# Redesigning a minibinder against a NifX family protein

The target is a predicted Fe-Mo cluster-binding protein of the NifX family, from Clostridiaceae.

Target sequence: MKIAVPSEHQTLNAEVCPSFGRAPFYVIYDSENKTTDYLQNTAAGSQGGAGVQAAQFIVDQQVEAIITPRCGKNAAAVVQEAGIKLYRSISGSIENNLKAFEEQRLSLLEEIHAGFHRHGGR

Starting binder sequence: NEDMEDEERELMQMFKFIIRMVRRFLRSGGGSSRERRRMLRQIIRLMRVLRRQMEEFLREMAEEAEEQ

Backbone model:
């Protein structure tokens, strides 16, 4: 199973990046092979639509799950249409989040917020 | 209002992104049939998402007009 996590840095010691669409990197963890890759997010520098473009970039990596603290409404629609499940990250490192996911301790991201919506943008 | 304008801009950006994917598909005429079918399926998937989000936006516009 492949899992994507937005990251500011190329390390598992960093916290999950709170910006899904503009994170500089994605951690791609393969739980079957126990391998970790760091992919540069090609959408991070986009003038607009970074969330949807990042979502499609993740779809192209054939991941089955995403761990993030939040995700915009349109980006979420793109990944969910591809069958990818969104999980709410917990505080702590990316490594701790991956462990929590494998131990089935993460909840689905229940509230999908519009990327432009200020009322729920926290 | 600002929230409606932001959603409109996001929908337009998604449409522009789909157009770029269509152009990439059309330029891939020398590529493998499997790759081209995969690209087309991804374009169709994005079009489904765009349609759904636009229909929701249309409903929000109609609700806003009724309140005013």

All structures and binding changes here are computed predictions, not laboratory measurements.

## Trial 1: Gln42Ile/Arg52Gln

With Gln42Ile/Arg52Gln, predicted affinity falls far below that of the starting design, which remains the incumbent, or best design so far. On the binder's second helix, Gln42 hydrogen-bonds to target Asp60, while Arg52 grazes target Glu81. Isoleucine cannot make that hydrogen bond, glutamine removes a positive charge near an acid, and the variant has no reliable placement on the target. Either substitution could be responsible.

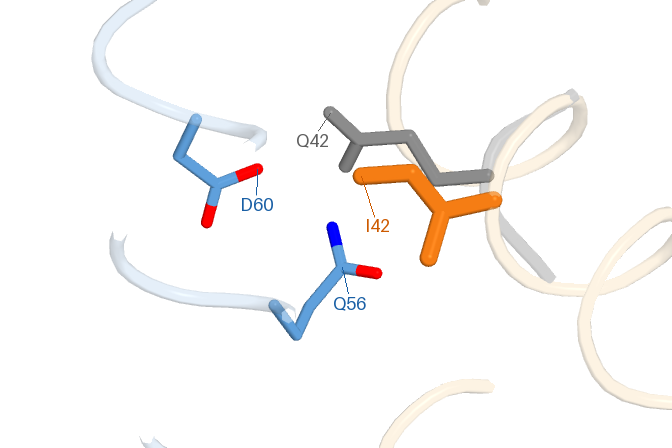
Gln42Ile near target Gln56 and Asp60, with the variant laid onto the earlier pose; the old side chain is gray, the new one orange and the target's residues blue. In every panel, a dashed line is a polar contact in that particular model; the text follows the consensus of the predictions, so the two can differ.

## Trial 2: Gln13Glu/Met21Phe

The takeaway for Gln13Glu/Met21Phe is that predicted binding deteriorates. Both first-helix positions keep their partners: residue 13 lies against target Gly48 and Gly49, and residue 21 against target Gln56. However, binder Leu46 loses its own contact with Gln56. The bulkier phenylalanine may disturb that shared surface, though the new charge at 13 could also matter.

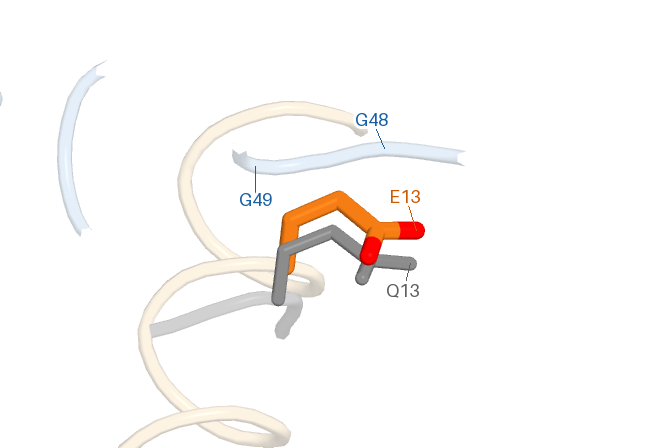
Gln13Glu beside target Gly48 and Gly49.

## Trial 3: Leu11Met/Arg52Ile

Due to Leu11Met/Arg52Ile, the modelled interaction is undermined. Binder Leu11 and Arg52 only brush target Asn74 and Glu81, respectively, and their replacements make no lasting contact. The binder shifts: its Gln13 leaves the target's glycine loop, and its Leu46 meets target Val52 in place of Met14. Even substitutions at the edge of an interface can rearrange its center.

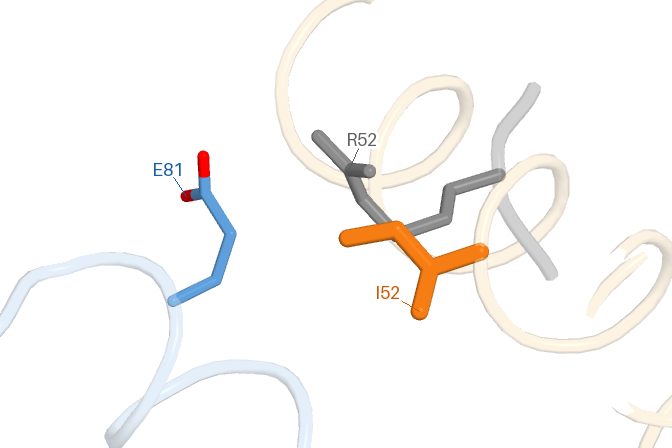
Arg52Ile near target Glu81.

## Trial 4: Met14Trp/Phe17Lys

Met14Trp/Phe17Lys is predicted to be a large impairment on this target. Tryptophan keeps methionine's contacts with target Val52 and Asn74, reaches Val78 and hydrogen-bonds to Asn74. Lysine, however, gives up the phenylalanine ring's packing against target Gln53 and Gln56 and lies against Val52. The binder moves, and its Gln13 again leaves the glycine loop. The bulk of tryptophan, the loss of the ring at 17, or both may outweigh the added contacts.

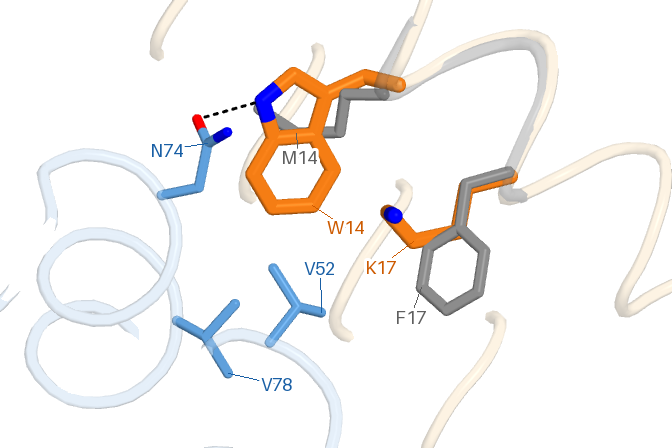
Met14Trp/Phe17Lys with target Val52, Asn74 and Val78, the old binder laid onto the new pose.

## Trial 5: Gln42Arg

Gln42Arg leaves the binder's predicted hold tighter than the incumbent's. Glutamine offers target Asp60 a hydrogen bond, whereas arginine rests against it and forms a salt bridge, an attraction between opposite charges. A long, positive side chain appears to suit this acid better than a neutral amide does. The variant becomes the incumbent, and Arg42 is carried forward.

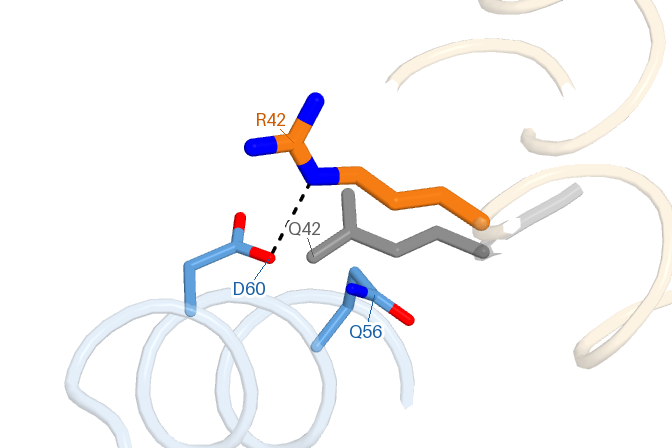
Gln42Arg with target Gln56 and Asp60.

## Trial 6: Phe57His

With Phe57His, predicted affinity goes down. Neither side chain makes steady contact with the target, although binder Arg42 stops packing against target Asp60. The contacts do not clearly explain the result. One possibility is that the more polar histidine supports the binder's own helices less well.

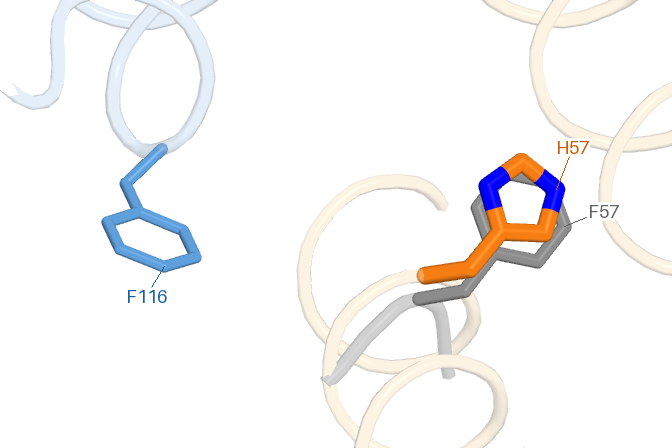
Phe57His with target Phe116.

## Trial 7: Glu7Arg/Arg45Glu

For Glu7Arg/Arg45Glu, the takeaway is that modelled binding deteriorates sharply. In the incumbent, binder Glu7 forms a salt bridge with target Lys73 and a hydrogen bond to Asn74, while binder Arg45 lies against target Glu81 and Ala82. The variant cannot be placed with confidence. Each reversal would bring like charges together, so repulsion is a plausible cause at either site.

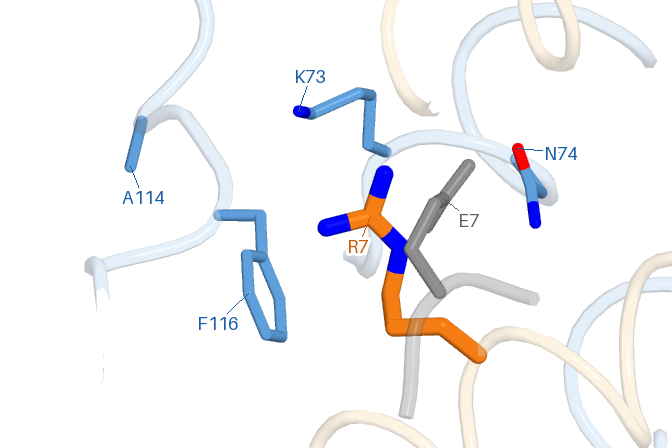
Glu7Arg with target Lys73, Asn74, Ala114 and Phe116.

## Trial 8: Arg20Gln/Gln53Asn

Through Arg20Gln/Gln53Asn, the predicted interaction is severely undermined. Binder Arg20 only skims target Gln53, but the binder's own Gln53 hydrogen-bonds to target Asn74 and rests on Ala77. No dependable bound arrangement emerges for the variant. Asparagine keeps the amide but is a carbon shorter and may fail to reach, though the substitution at 20 cannot be excluded as a cause.

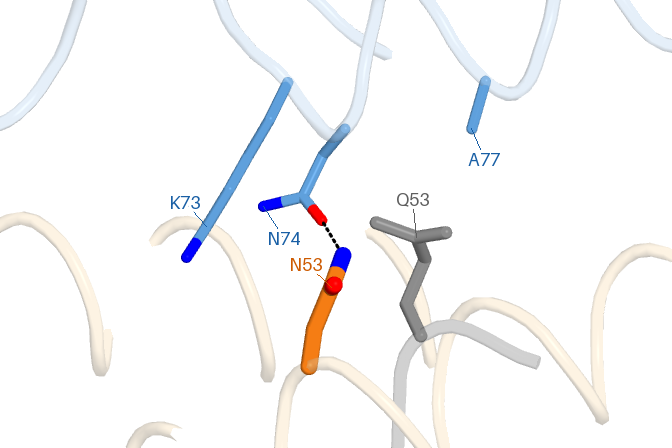
Binder Gln53Asn with target Lys73, Asn74 and Ala77.

## Trial 9: Arg45Phe/Glu67Ser

Arg45Phe/Glu67Ser is a probable improvement on this target, according to the prediction. Phenylalanine keeps arginine's contacts with target Glu81 and Ala82 and extends to Val59 and Val78, a nonpolar surface suited to an aromatic ring. Position 67 stays clear of the target, and binder Glu7 and Phe17 lose some contact. The ring is the likelier source of the gain, but it is not tested alone. Both substitutions join Arg42 in the new incumbent.

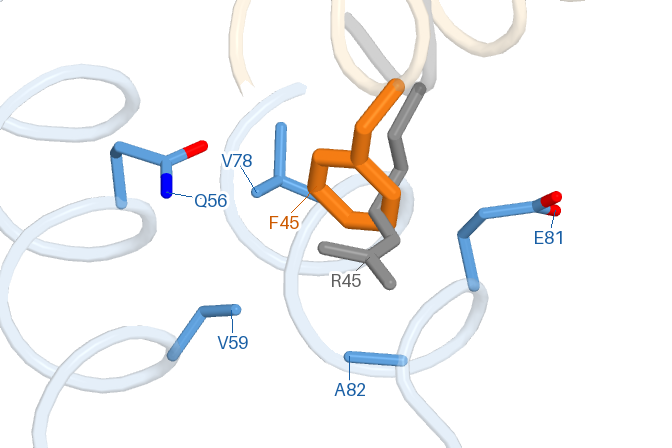
Arg45Phe with target Gln56, Val59, Val78, Glu81 and Ala82.

## Trial 10: Asp3Glu

Asp3Glu leaves the binder's predicted hold about as it was. Aspartate has no steady partner, and the longer glutamate merely brushes target Arg118, His119 and Gly120. Such glancing contact near the ends of both chains seems to add little. The incumbent keeps Asp3.

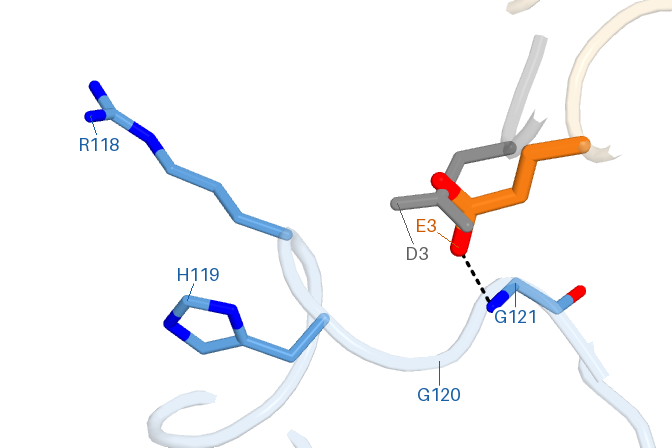
Asp3Glu with target Arg118, His119, Gly120 and Gly121.

## Trial 11: Leu46Phe/Arg52Gln

With Leu46Phe/Arg52Gln, computed affinity drops steeply. In the incumbent, binder Leu46 fits against target Gln56 and Val78, and binder Arg52 now forms a salt bridge with target Glu81. The variant finds no convincing position on the target. Phenylalanine may be too bulky for leucine's space, and glutamine cannot supply the charge for the bridge; their effects are not separated here.

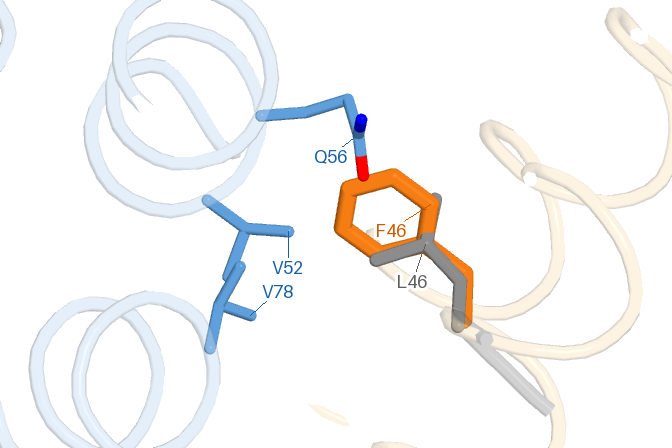
Leu46Phe with target Val52, Gln56 and Val78, the variant laid onto the earlier pose.

## Trial 12: Asp6Arg

The takeaway for Asp6Arg is that predicted binding holds steady. Neither residue engages the target consistently, which may be why this position tolerates a charge reversal. A salt bridge appears between binder Glu56 and target Lys73 without an evident benefit, and the incumbent stays.

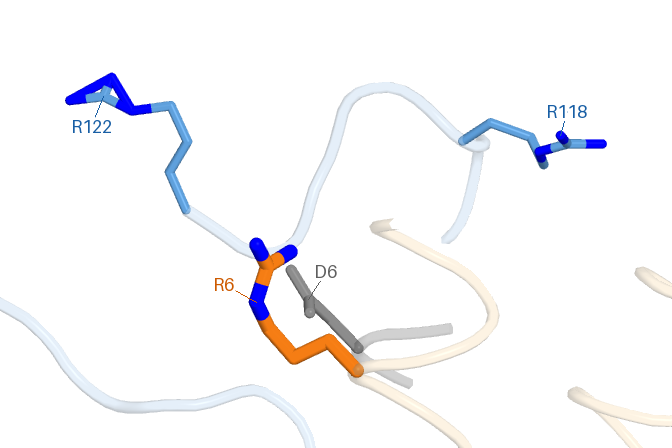
Asp6Arg with target Arg118 and Arg122.

## Trial 13: Leu46Thr

Due to Leu46Thr, the modelled interaction is greatly weakened. Leucine covers target Gln56 and Val78, whereas the threonine variant has no reliable pose. Threonine is shorter, more polar and less favorable in a helix. Together with trial 11, where phenylalanine comes with another substitution, this suggests that position 46 needs both leucine's nonpolar character and its shape.

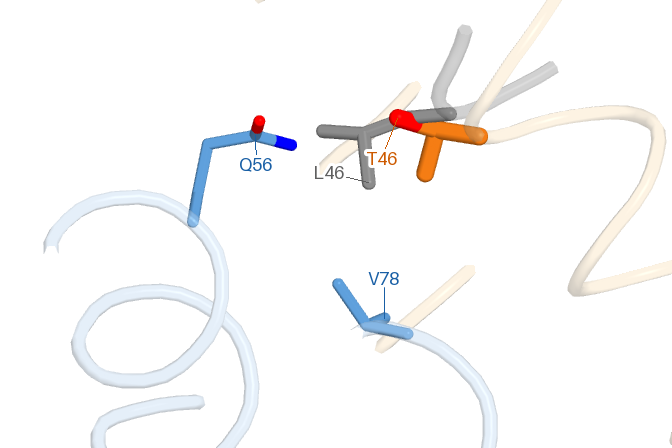
Leu46Thr with target Gln56 and Val78.

## Trial 14: Glu7Asp/Glu10Val

On this target, Glu7Asp/Glu10Val is predicted to be a major impairment. Aspartate preserves the salt bridge to target Lys73 and also meets Phe116. Where binder Glu10 only grazes target Asn74, valine makes a backbone hydrogen bond to it and packs against Lys73 and Phe116. But the binder shifts, taking its Gln13 off the glycine loop and its Phe17 off target Gln56. The new contacts apparently fail to compensate for those displaced.

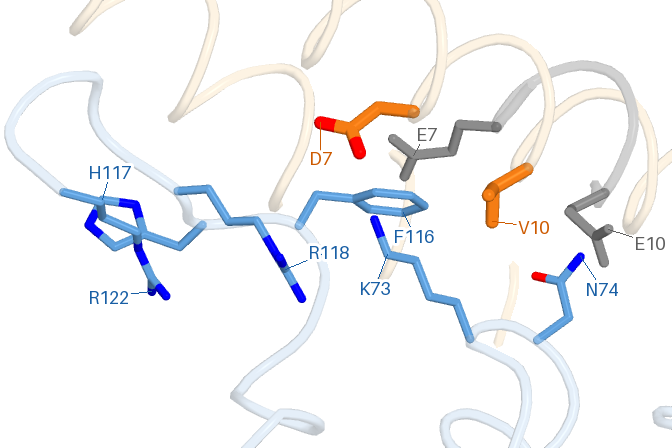
Glu7Asp/Glu10Val with target residues including Lys73, Asn74 and Phe116.

## Trial 15: Glu7Met

Glu7Met leaves the binder's predicted hold looser than the incumbent's. Uncharged methionine loses the salt bridge to target Lys73 and finds no steady partner. Binder Glu60 also loses its bridge to that lysine, although binder Glu56 gains one. This single substitution suggests that an acid at position 7 is worth keeping.

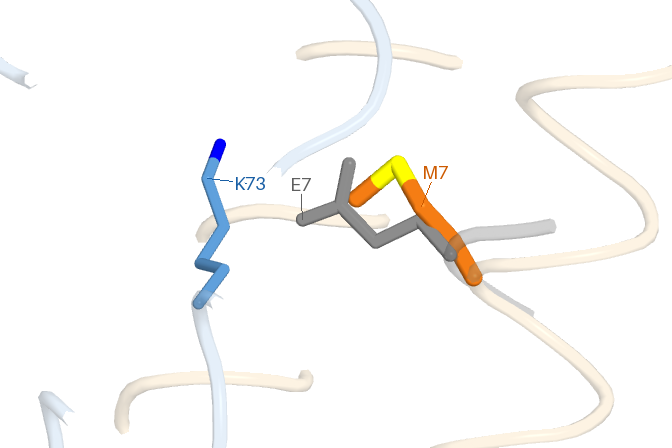
Glu7Met near target Lys73.

## Trial 16: Asp6Arg/Met14Phe

With Asp6Arg/Met14Phe, predicted affinity goes up. Phenylalanine retains methionine's contacts with target Val52 and Asn74 and adds Val78, while position 6 remains unengaged. Elsewhere, binder Phe17 gains contact with Val52, and binder Arg42 loses its packing on target Asp60 but keeps the salt bridge.

Because Asp6Arg alone makes little difference to the same incumbent, Met14Phe probably supplies the gain. Its ring seems to span the target's valines without moving the binder. Tryptophan also reaches Val78 in trial 4, but it is larger and comes with Phe17Lys. Both Arg6 and Phe14 pass into the new incumbent.

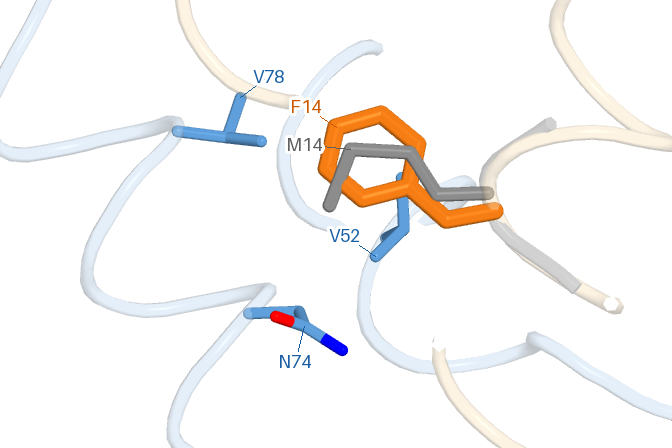
Met14Phe with target Val52, Asn74 and Val78.

## Trial 17: Val49Trp

For Val49Trp, the takeaway is that computed binding deteriorates badly. Valine nestles against target Ala77, Val78 and Glu81. Tryptophan instead lies against Lys73 and Ala77 and hydrogen-bonds to Asn74. The pose changes, separating binder Phe14 from target Val78 and breaking the bridge from binder Glu7 to target Lys73. The original site probably lacks room for so large a ring.

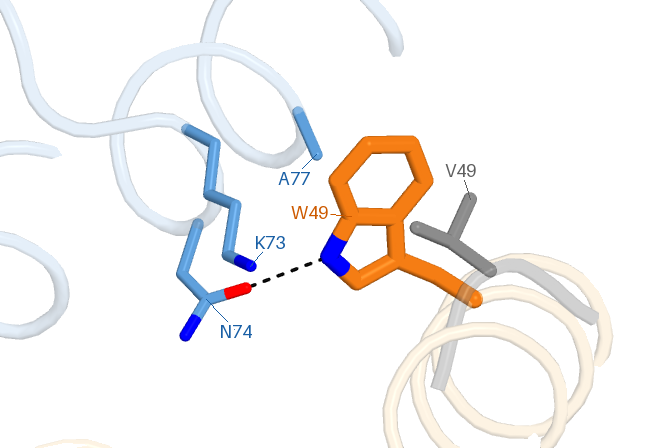
Val49Trp with target Lys73, Asn74 and Ala77, the old binder laid onto the new pose.

## Trial 18: Glu2Pro/Asp3Glu

Under Glu2Pro/Asp3Glu, the predicted interaction is essentially undisturbed. Position 2 has no steady target contact before or after, and position 3 gains only a faint touch on target His117. Proline disrupts the middle of a helix but is often tolerated at its start, which may apply here. Neither substitution is retained.

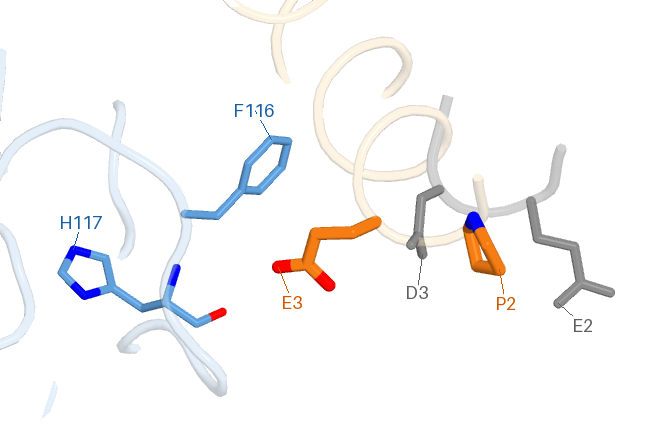
Glu2Pro/Asp3Glu with target Phe116 and His117.

## Trial 19: Gln13Thr/Phe45Ile

Gln13Thr/Phe45Ile is modelled as a severe impairment on this target. The shorter threonine keeps contact with target Gly48 but loses Gly49. Isoleucine only grazes target Glu81, where phenylalanine covers Val78, Glu81 and Ala82, and binder Leu46 loses target Gln56. Nonpolar character without reach may be insufficient at 45, though either substitution could account for the decline.

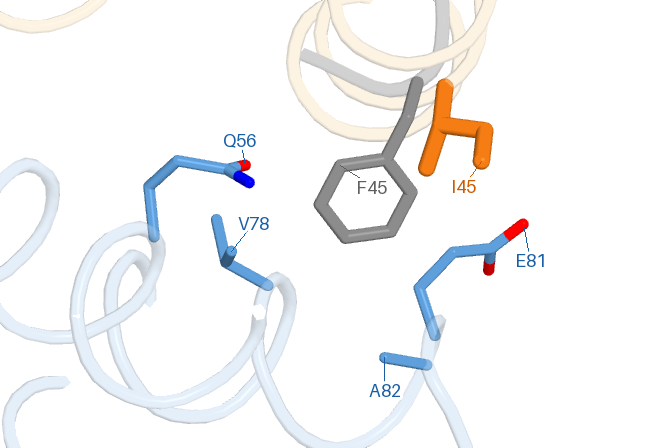
Phe45Ile with target Gln56, Val78, Glu81 and Ala82.

## The resulting design

The best design is the incumbent from trial 16, carrying Asp6Arg/Met14Phe/Gln42Arg/Arg45Phe/Glu67Ser. Its predicted binding is far better than that of the starting design, and its interface is modelled with confidence.

Final binder sequence: NEDMEREERELMQFFKFIIRMVRRFLRSGGGSSRERRRMLRRIIFLMRVLRRQMEEFLREMAEEAESQ

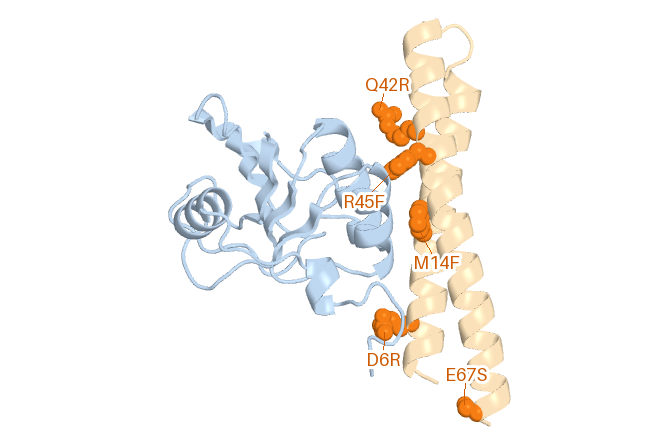
The whole final complex, with the target pale blue, the binder pale orange and the side chains that differ from the start as orange spheres.

## What this target wants from a binder

The predictions favor a closely fitted nonpolar center over the target's helices, around Val52 and Val78. Phenylalanines at binder positions 14, 17 and 45 provide broad coverage, while Leu46 and Val49 fill spaces that appear to suit aliphatic side chains of their size.

Around that center, they favor complementary charges: binder Arg42 for target Asp60, binder Arg48 and Arg52 for target Glu81, and binder Glu7 and Glu60 for target Lys73. Glutamines complete the interface, with binder Gln13 against target Gly48 and Gly49, and binder Gln53 hydrogen-bonded to target Asn74. Support for several of these residues comes only from paired substitutions or modelled contacts.

The predictions argue against a large ring at 49, a small polar residue at 46, removal of the acid at 7 and, less directly, like charges facing each other. Positions 2, 3 and 6 tolerate the substitutions tried, but lack of contact is no guarantee, as Phe57His shows. Finally, they favor adding contact while preserving the pose, since every variant that shifts the binder is predicted to bind less well, whatever new contacts it makes.